Q: The target is the hydrogenase maturation nickel metallochaperone HypA, from the Parcubacteria group.

Target sequence: MHDIHVANKVYKLVLEYAQKTGLKIVKKVEIDLGSITEHGANISAENLEFNLKMLGRDFFPDDVQINISKVTGSDWKLVSISGD

Starting nanobody, numbered sequentially along the chain: QVQLVESGGGLVQAGGSLRLSCAASGFTISGLDVWWYRQAPGKEREWVAAIIGRRNSTWYADSVKGRFTISRDNAKNTVYLQMNSLKPEDTAVYYCNVLERLTPNIIRFYWGQGTQVTVSA

Co-folded model of the target and the binder:
Amino acid sequence: MHDIHVANKVYKLVLEYAQKTGLKIVKKVEIDLGSITEHGANISAENLEFNLKMLGRDFFPDDVQINISKVTGSDWKLVSISGD
Amino acid sequence: QVQLVESGGGLVQAGGSLRLSCAASGFTISGLDVWWYRQAPGKEREWVAAIIGRRNSTWYADSVKGRFTISRDNAKNTVYLQMNSLKPEDTAVYYCNVLERLTPNIIRFYWGQGTQVTVSA
């Protein structure tokens, strides 16, 4: 199975801020992803998106947009969320 | 260039005080929601304090009420966390985070890199 440590941290953050900002439905999530190595391999944007959709399958709508931009550096950032 | 920079951390003895700063550049922090979080080694991130909106409404976690004060200086584009009566359990990396509502439906986030606070017995 895929390593989901980063995905879990991102998902928890999306949940927290959706609640705090009053978004009832999160339709889009924008993330900057640097070069993060877990167990000797870089986390790909595709794996992060897959894991976020799996973690949030009871939360996100079926057509959620998870946009991940590869950036320089060695960390990740939640850039924005949007919805209703 | 858009940046949030935390500063003011350090080593302090129990009972002491520190003032953390969260300085914004490349965007205006006035009127935005600003949150302080902390994370100790091996622990989950925990919310500490917030200053919300143009009215500067302040909120605090129970563990810091009466000891910590959040404030905003719009002229300096900076939010402060004054930490008094520090305890060893306040030891953590402290992060500030800014939320900007671009529209009612779109939330943008700005993140700092954190500043270390160490409280010795």

A: Every structure and binding effect described here comes from prediction, not measurement.

Q: Does the I107V/R108H candidate bind more tightly than the starting nanobody, our first reference?

A: No, predicted binding is weaker. In the binder's CDR3 loop, I107 packs against target T21 and I81. The shorter valine keeps T21 and a backbone hydrogen bond to I81 but loses the I81 packing. H108 adds a hydrogen bond to the backbone of target V79, which arginine only grazed. Neither change can be blamed individually.

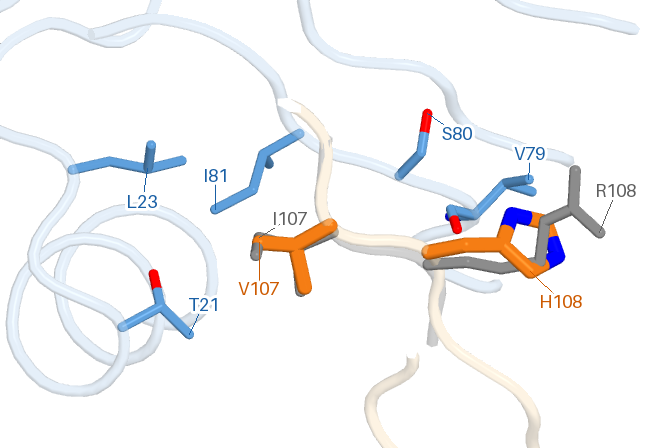
I107V/R108H near target T21, V79, S80 and I81, with old side chains gray, new ones orange and target residues blue. Here and below, any dashes link polar atoms that lie close in one sampled model; the text goes by what most predictions agree on, which may be fewer bonds.

Q: Is the N105G candidate a poorer binder than the reference?

A: Yes, it is predicted to be poorer. This CDR3 position keeps its backbone hydrogen bond to target G83, but glycine gives up asparagine's packing there. That loss, or added flexibility, may be the cost in this setting.

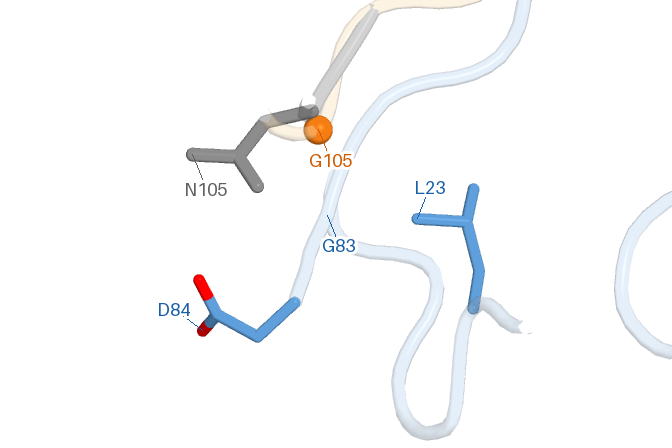
N105G beside target L23, G83 and D84.

Q: Does I106M make the binder less effective?

A: No, it is about equally effective in the model. Methionine packs against target S82 as isoleucine did, and binder N105 picks up contact with target D84. Exchanging these nonpolar CDR3 side chains seems to matter little, and the reference stays.

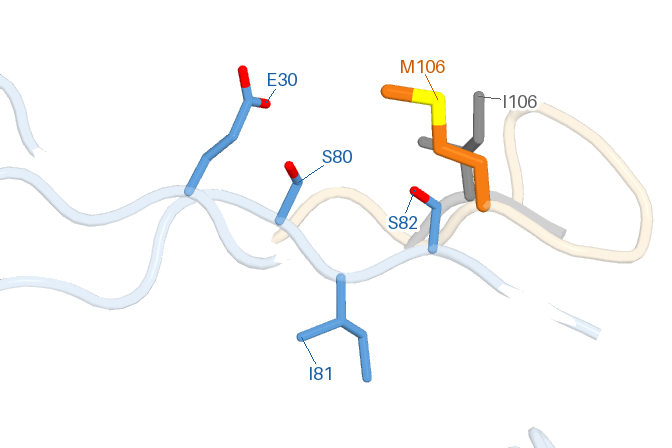
I106M near target S80, I81 and S82.

Q: What does L99I/F109Y do to binding?

A: It sharply weakens predicted binding, leaving no reliable bound structure. In the reference, both CDR3 residues rest on target Y17, and F109 also lies against the target strand from L78 to I81. Tyrosine's hydroxyl might fit badly between helix and strand, but the pair does not separate the changes.

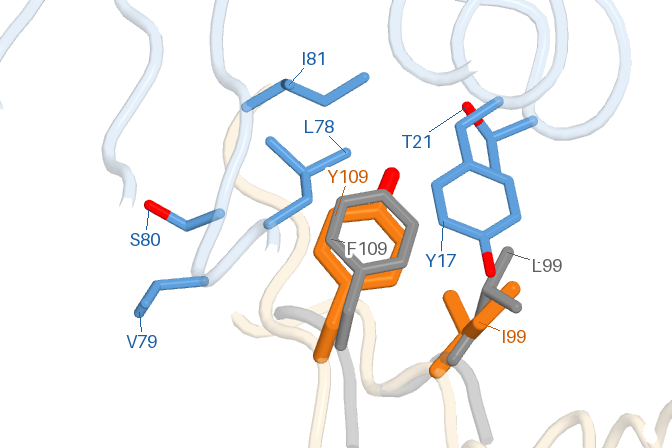
L99I/F109Y with target Y17, T21 and L78 to I81.

Q: Is R101Q affinity-enhancing, affinity-reducing or neutral?

A: Strongly affinity-reducing, by prediction. R101, in CDR3, hydrogen-bonds to the backbone of T21 on the target helix. With glutamine the model cannot place the binder with confidence, so whether any contact replaces that bond is unknown.

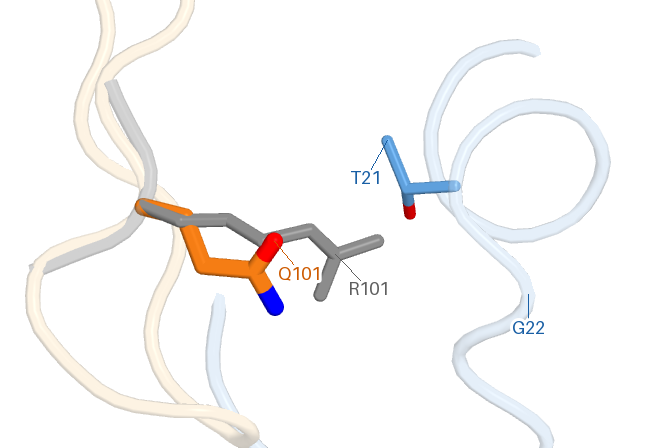
R101Q beside target T21 and G22.

Q: Judge N105G/I107V: does binding drop?

A: Yes, computed binding drops steeply, with no dependable complex. The original residues pack against target G83, T21 and I81 and form backbone bonds to the target strand. Trimming both may leave this stretch of CDR3 too little support.

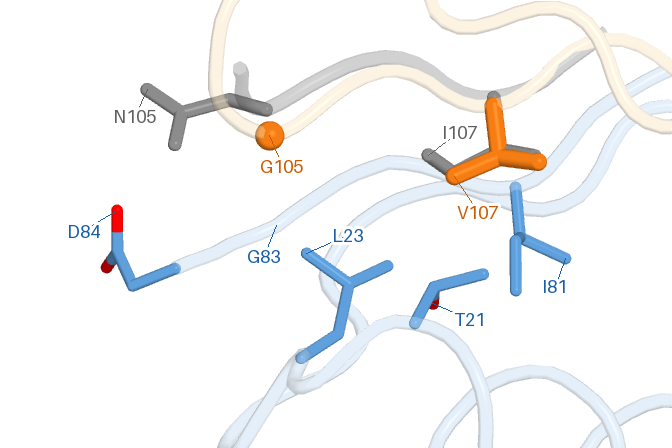
N105G/I107V near target T21, I81 and G83.

Q: Does the N97M candidate bind more tightly than the reference?

A: No, it is predicted to bind far more weakly, and its placement is uncertain. N97, at the base of CDR3, hydrogen-bonds to target Y17. Methionine is longer and lacks the amide that makes this bond.

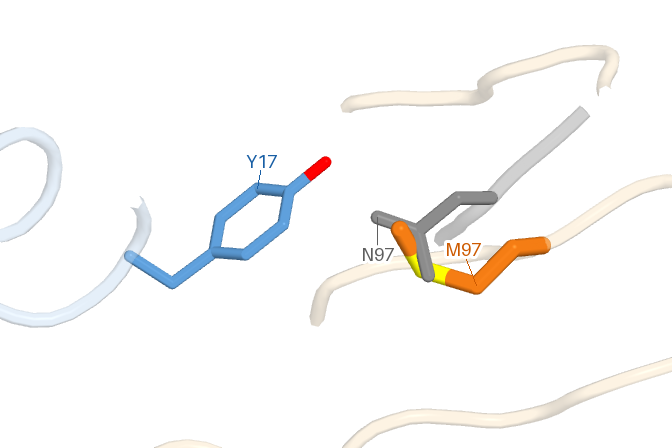
N97M beside target Y17.

Q: Is N97V a poorer binder?

A: Yes, poorer in the prediction, though less severely than N97M, and again without a trustworthy structure. Valine is close to asparagine in size but cannot hydrogen-bond through its side chain. Together, the two candidates suggest that target Y17 wants a polar partner here.

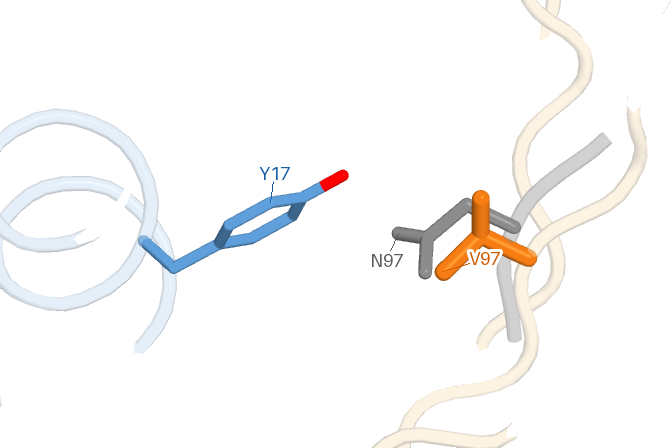
N97V beside target Y17.

Q: Does L102R/P104R make the binder less effective?

A: Yes, the model finds it less effective. CDR3 position 102 has no consistent target contact with either residue, and 104 only brushes target L23 before and after. The contacts do not explain the decline.

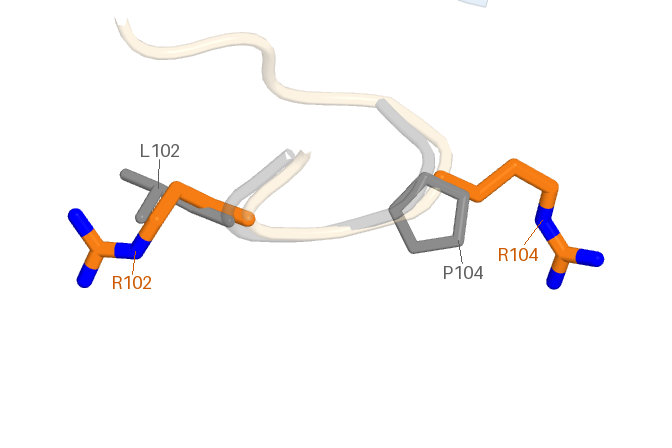
L102R/P104R, with no target residue close enough to be drawn.

Q: What does N105G/I106T do to binding?

A: It strengthens predicted binding and becomes the reference. G105 keeps the backbone bond to target G83, while T106 hydrogen-bonds to target S82, where isoleucine only packed. A hydroxyl is a natural partner for serine. Since N105G alone was unfavorable, the gain probably comes from threonine or from the two working together.

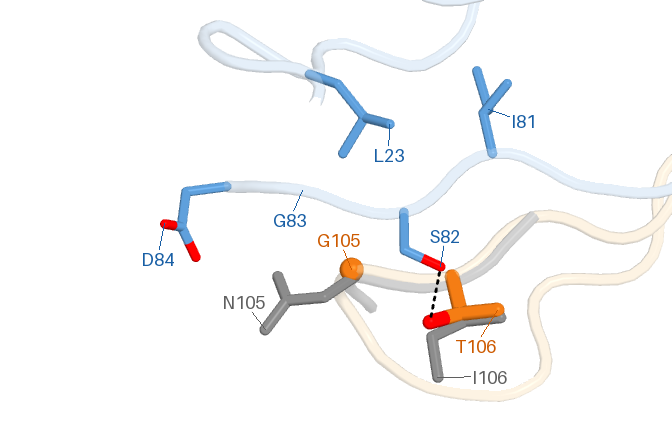
N105G/I106T near target I81, S82 and G83.

Q: How would you categorise L99I/T106S?

A: As neutral for predicted affinity, so neither change is kept. S106 preserves the hydrogen bond to target S82, and I99 still packs on target Y17 while also reaching T21. Binder N97 and R101 gain packing on those same two residues, respectively, but binder R45 comes near the like-charged target K20. These effects may cancel.

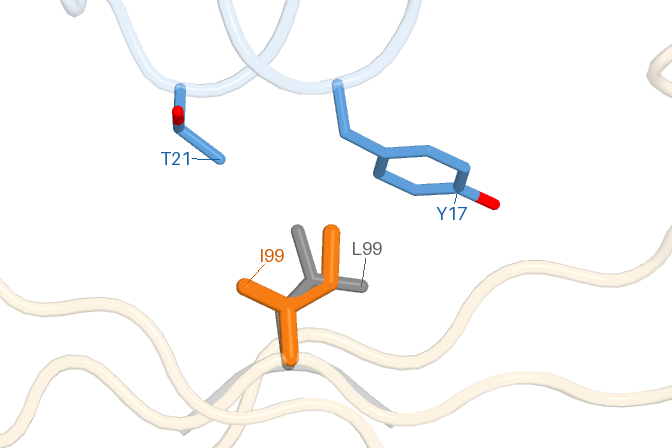
L99I beside target Y17 and T21.

Q: Does binding drop with N97R/L99V/G105S/T106I?

A: Yes, it is expected to drop. R97 only skims target L13 and Y17, losing asparagine's hydrogen bond, and I106 trades the bond to target S82 for packing. V99 stays on Y17, and S105 adds a bond to the target's G83 backbone. In the framework, R45 loses its salt bridge to target E16, and W111 leaves Y17 and gains target K77. The lost polar contacts are plausible causes, though none is isolated.

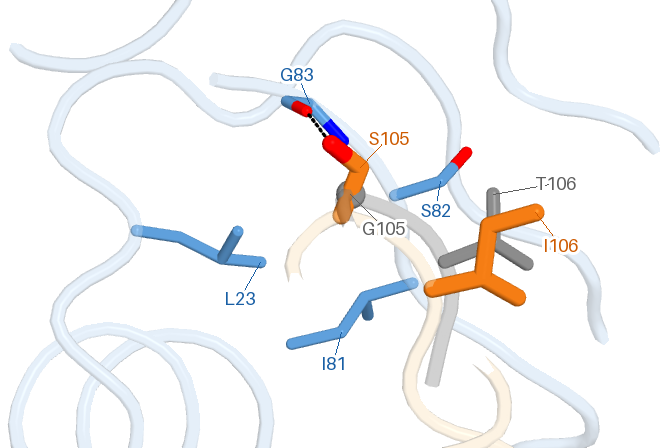
G105S/T106I near target I81, S82 and G83.

Q: Does D33E/R101H/P104R/R108H bind more tightly than the reference?

A: Yes, it is predicted to bind more tightly, and all four changes carry forward. H101 packs against target T21 in place of arginine's bond to its backbone, so that bond is evidently dispensable here. Position 33, in CDR1, still has no stable contact. R104 grazes target G83 instead of L23, and H108, like arginine, just brushes V79 and S80. Binder I107 gains packing on target L23, and W111 on target K77. The added packing may help, but no single change earns the credit.

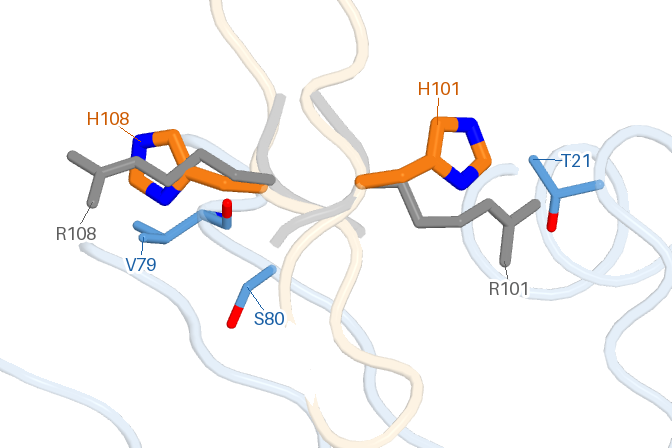
R101H/R108H near target T21, V79 and S80.

Q: Is the I107G candidate a poorer binder?

A: Yes, far poorer by prediction, with no convincing bound arrangement. I107 now touches target T21, L23 and I81, spanning helix, loop and strand. Glycine removes all that side-chain packing and may loosen the backbone that pairs with I81.

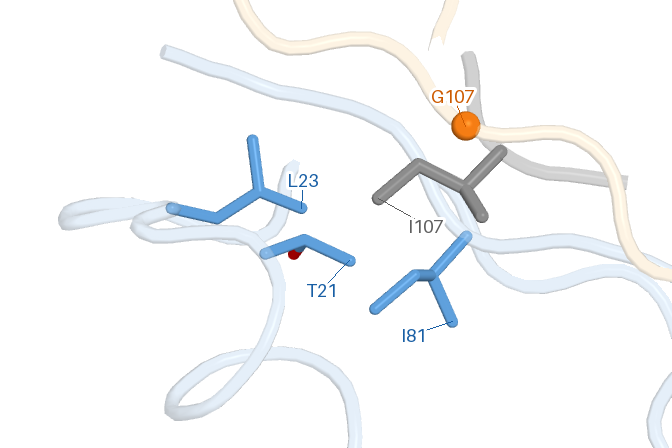
I107G among target T21, L23 and I81.

Q: Does I107V make the binder less effective?

A: No, it is more effective in the model and becomes the reference. Valine keeps the T21 packing and the I81 backbone bond but no longer packs on target L23 or I81. Meanwhile, framework W47 gains a hydrogen bond to target E16 and packs on Y17 and K20. The smaller side chain may let the binder settle differently against the helix. Both earlier candidates containing I107V fared worse, so its benefit seems to depend on the surrounding sequence.

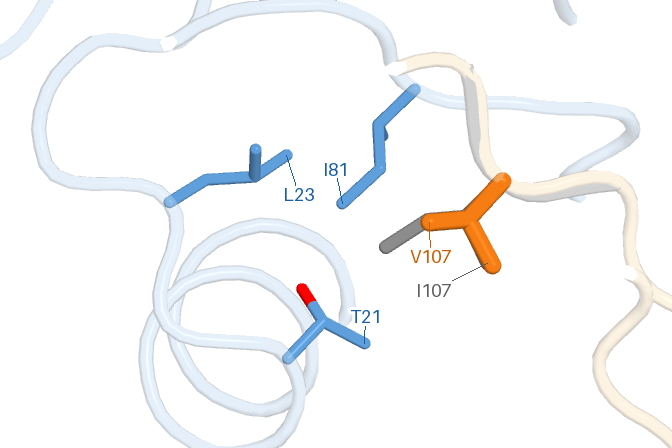
I107V among target T21, L23 and I81.

Q: What does W35Y/V107Y do to binding?

A: It greatly weakens predicted binding, despite new contacts. In CDR1, Y35 keeps tryptophan's packing on target K20 and adds Y17. Y107 retains valine's contacts, reaches target L23 and bonds to the T21 backbone. Binder Y37 gains bonds to target E16 and Y17, and F109 packs on V79, but W47 loses its hold on E16, Y17 and K20. A bulky ring at 107 might shift the binder, although W35Y could also be responsible.

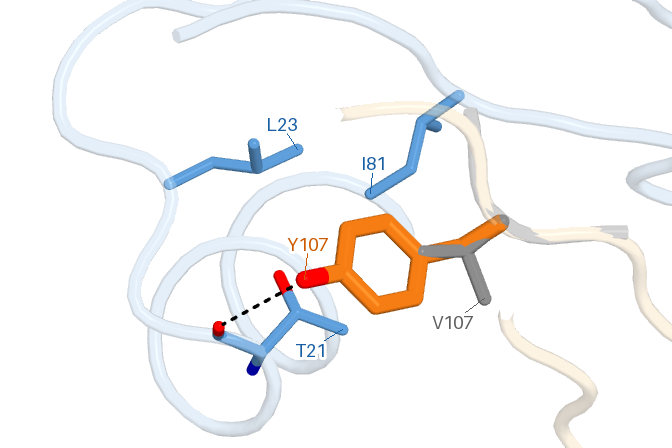
V107Y among target T21, L23 and I81.

Q: Is F109Y affinity-enhancing, affinity-reducing or neutral?

A: Strongly affinity-reducing in the prediction, with no reliable complex. F109 packs on target Y17, L78, S80 and I81 and forms a backbone bond with V79. Only a hydroxyl is added, so this largely nonpolar site probably has no room or partner for it. That could also account for the L99I/F109Y result.

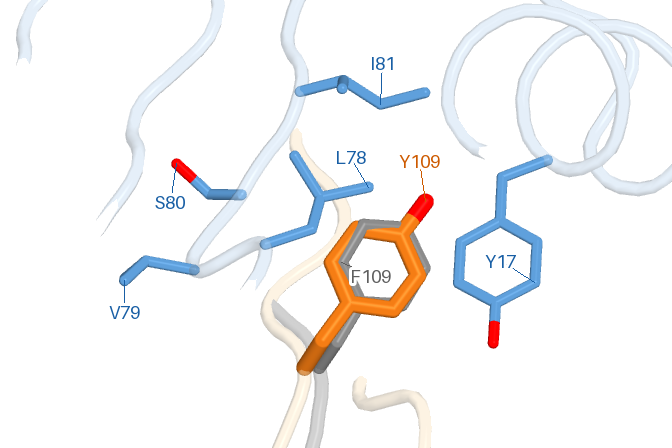
F109Y with target Y17 and L78 to I81.

Q: Judge G105A: does binding drop?

A: Yes, modelled binding drops steeply. The backbone bond to target G83 survives, but binder W47 again loses target E16, Y17 and K20, while binder Y37 bonds to the latter two. The local contacts do not explain so large an effect. Perhaps, in this version of CDR3, glycine permits a backbone shape that alanine resists.

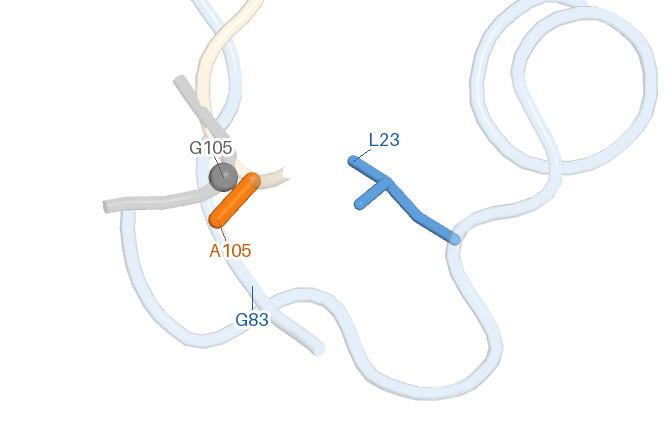
G105A beside target L23 and G83.

Q: Does T106D/F109R bind more tightly than the reference?

A: No, predicted binding is far weaker, and no credible bound structure emerges. Aspartate replaces the hydroxyl that bonds to target S82 with a charge, and arginine puts another where phenylalanine packed between target Y17 and the strand. Given F109Y, the arginine is a likely culprit, but aspartate's share is unknown.

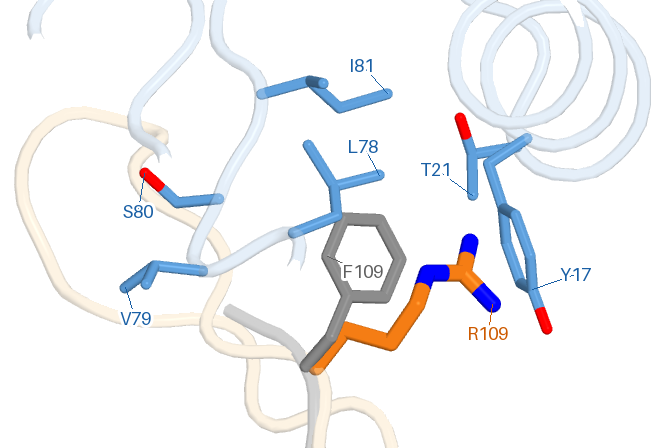
F109R, laid onto the earlier design's pose, with target Y17, T21 and L78 to I81.

Q: Which design is best overall?

A: The one carrying D33E/R101H/P104R/N105G/I106T/I107V/R108H. It is predicted to bind far better than the starting nanobody, with a confidently modelled interface.

Final sequence: QVQLVESGGGLVQAGGSLRLSCAASGFTISGLEVWWYRQAPGKEREWVAAIIGRRNSTWYADSVKGRFTISRDNAKNTVYLQMNSLKPEDTAVYYCNVLEHLTRGTVHFYWGQGTQVTVSA

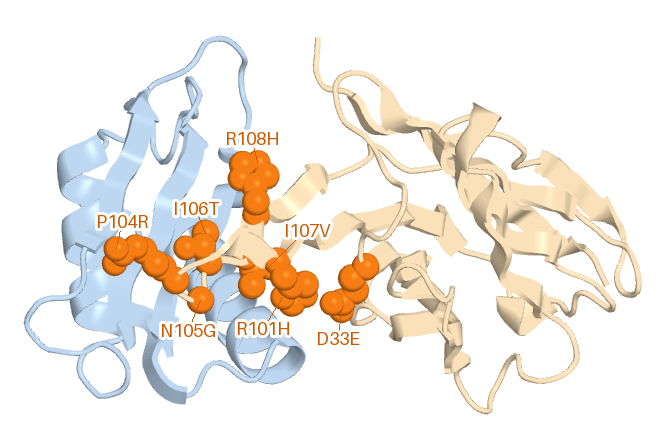
The final complex, with the target pale blue, the binder pale orange and side chains that differ from the start as orange spheres.

Q: What does this target want from a binder?

A: The predictions favor gripping a strand and a helix together. Along the strand, binder positions 105, 107 and 109 form backbone bonds with target G83, I81 and V79. In the final setting, the preferred side chains are glycine at 105, a small hydroxyl-bearing residue at 106 for target S82, and compact, nonpolar valine at 107. Phenylalanine at 109 bridges the strand and target Y17.

On the helix, the predictions favor asparagine at 97 to hydrogen-bond with target Y17, and leucine or isoleucine at 99 to pack against it. Binder H101 rests on target T21, W35 on K20, and W111 on L13, Y17 and the strand's K77. Binder R45 forms a salt bridge with target E16, and W47 covers E16, Y17 and K20.

They disfavor polar or charged groups at 109, nonpolar replacements at 97, glutamine at 101, alanine at 105, and glycine or possibly a bulky ring at 107. Extra contacts do not guarantee better predicted binding, and changes at 105 and 107 need judging alongside their neighbors.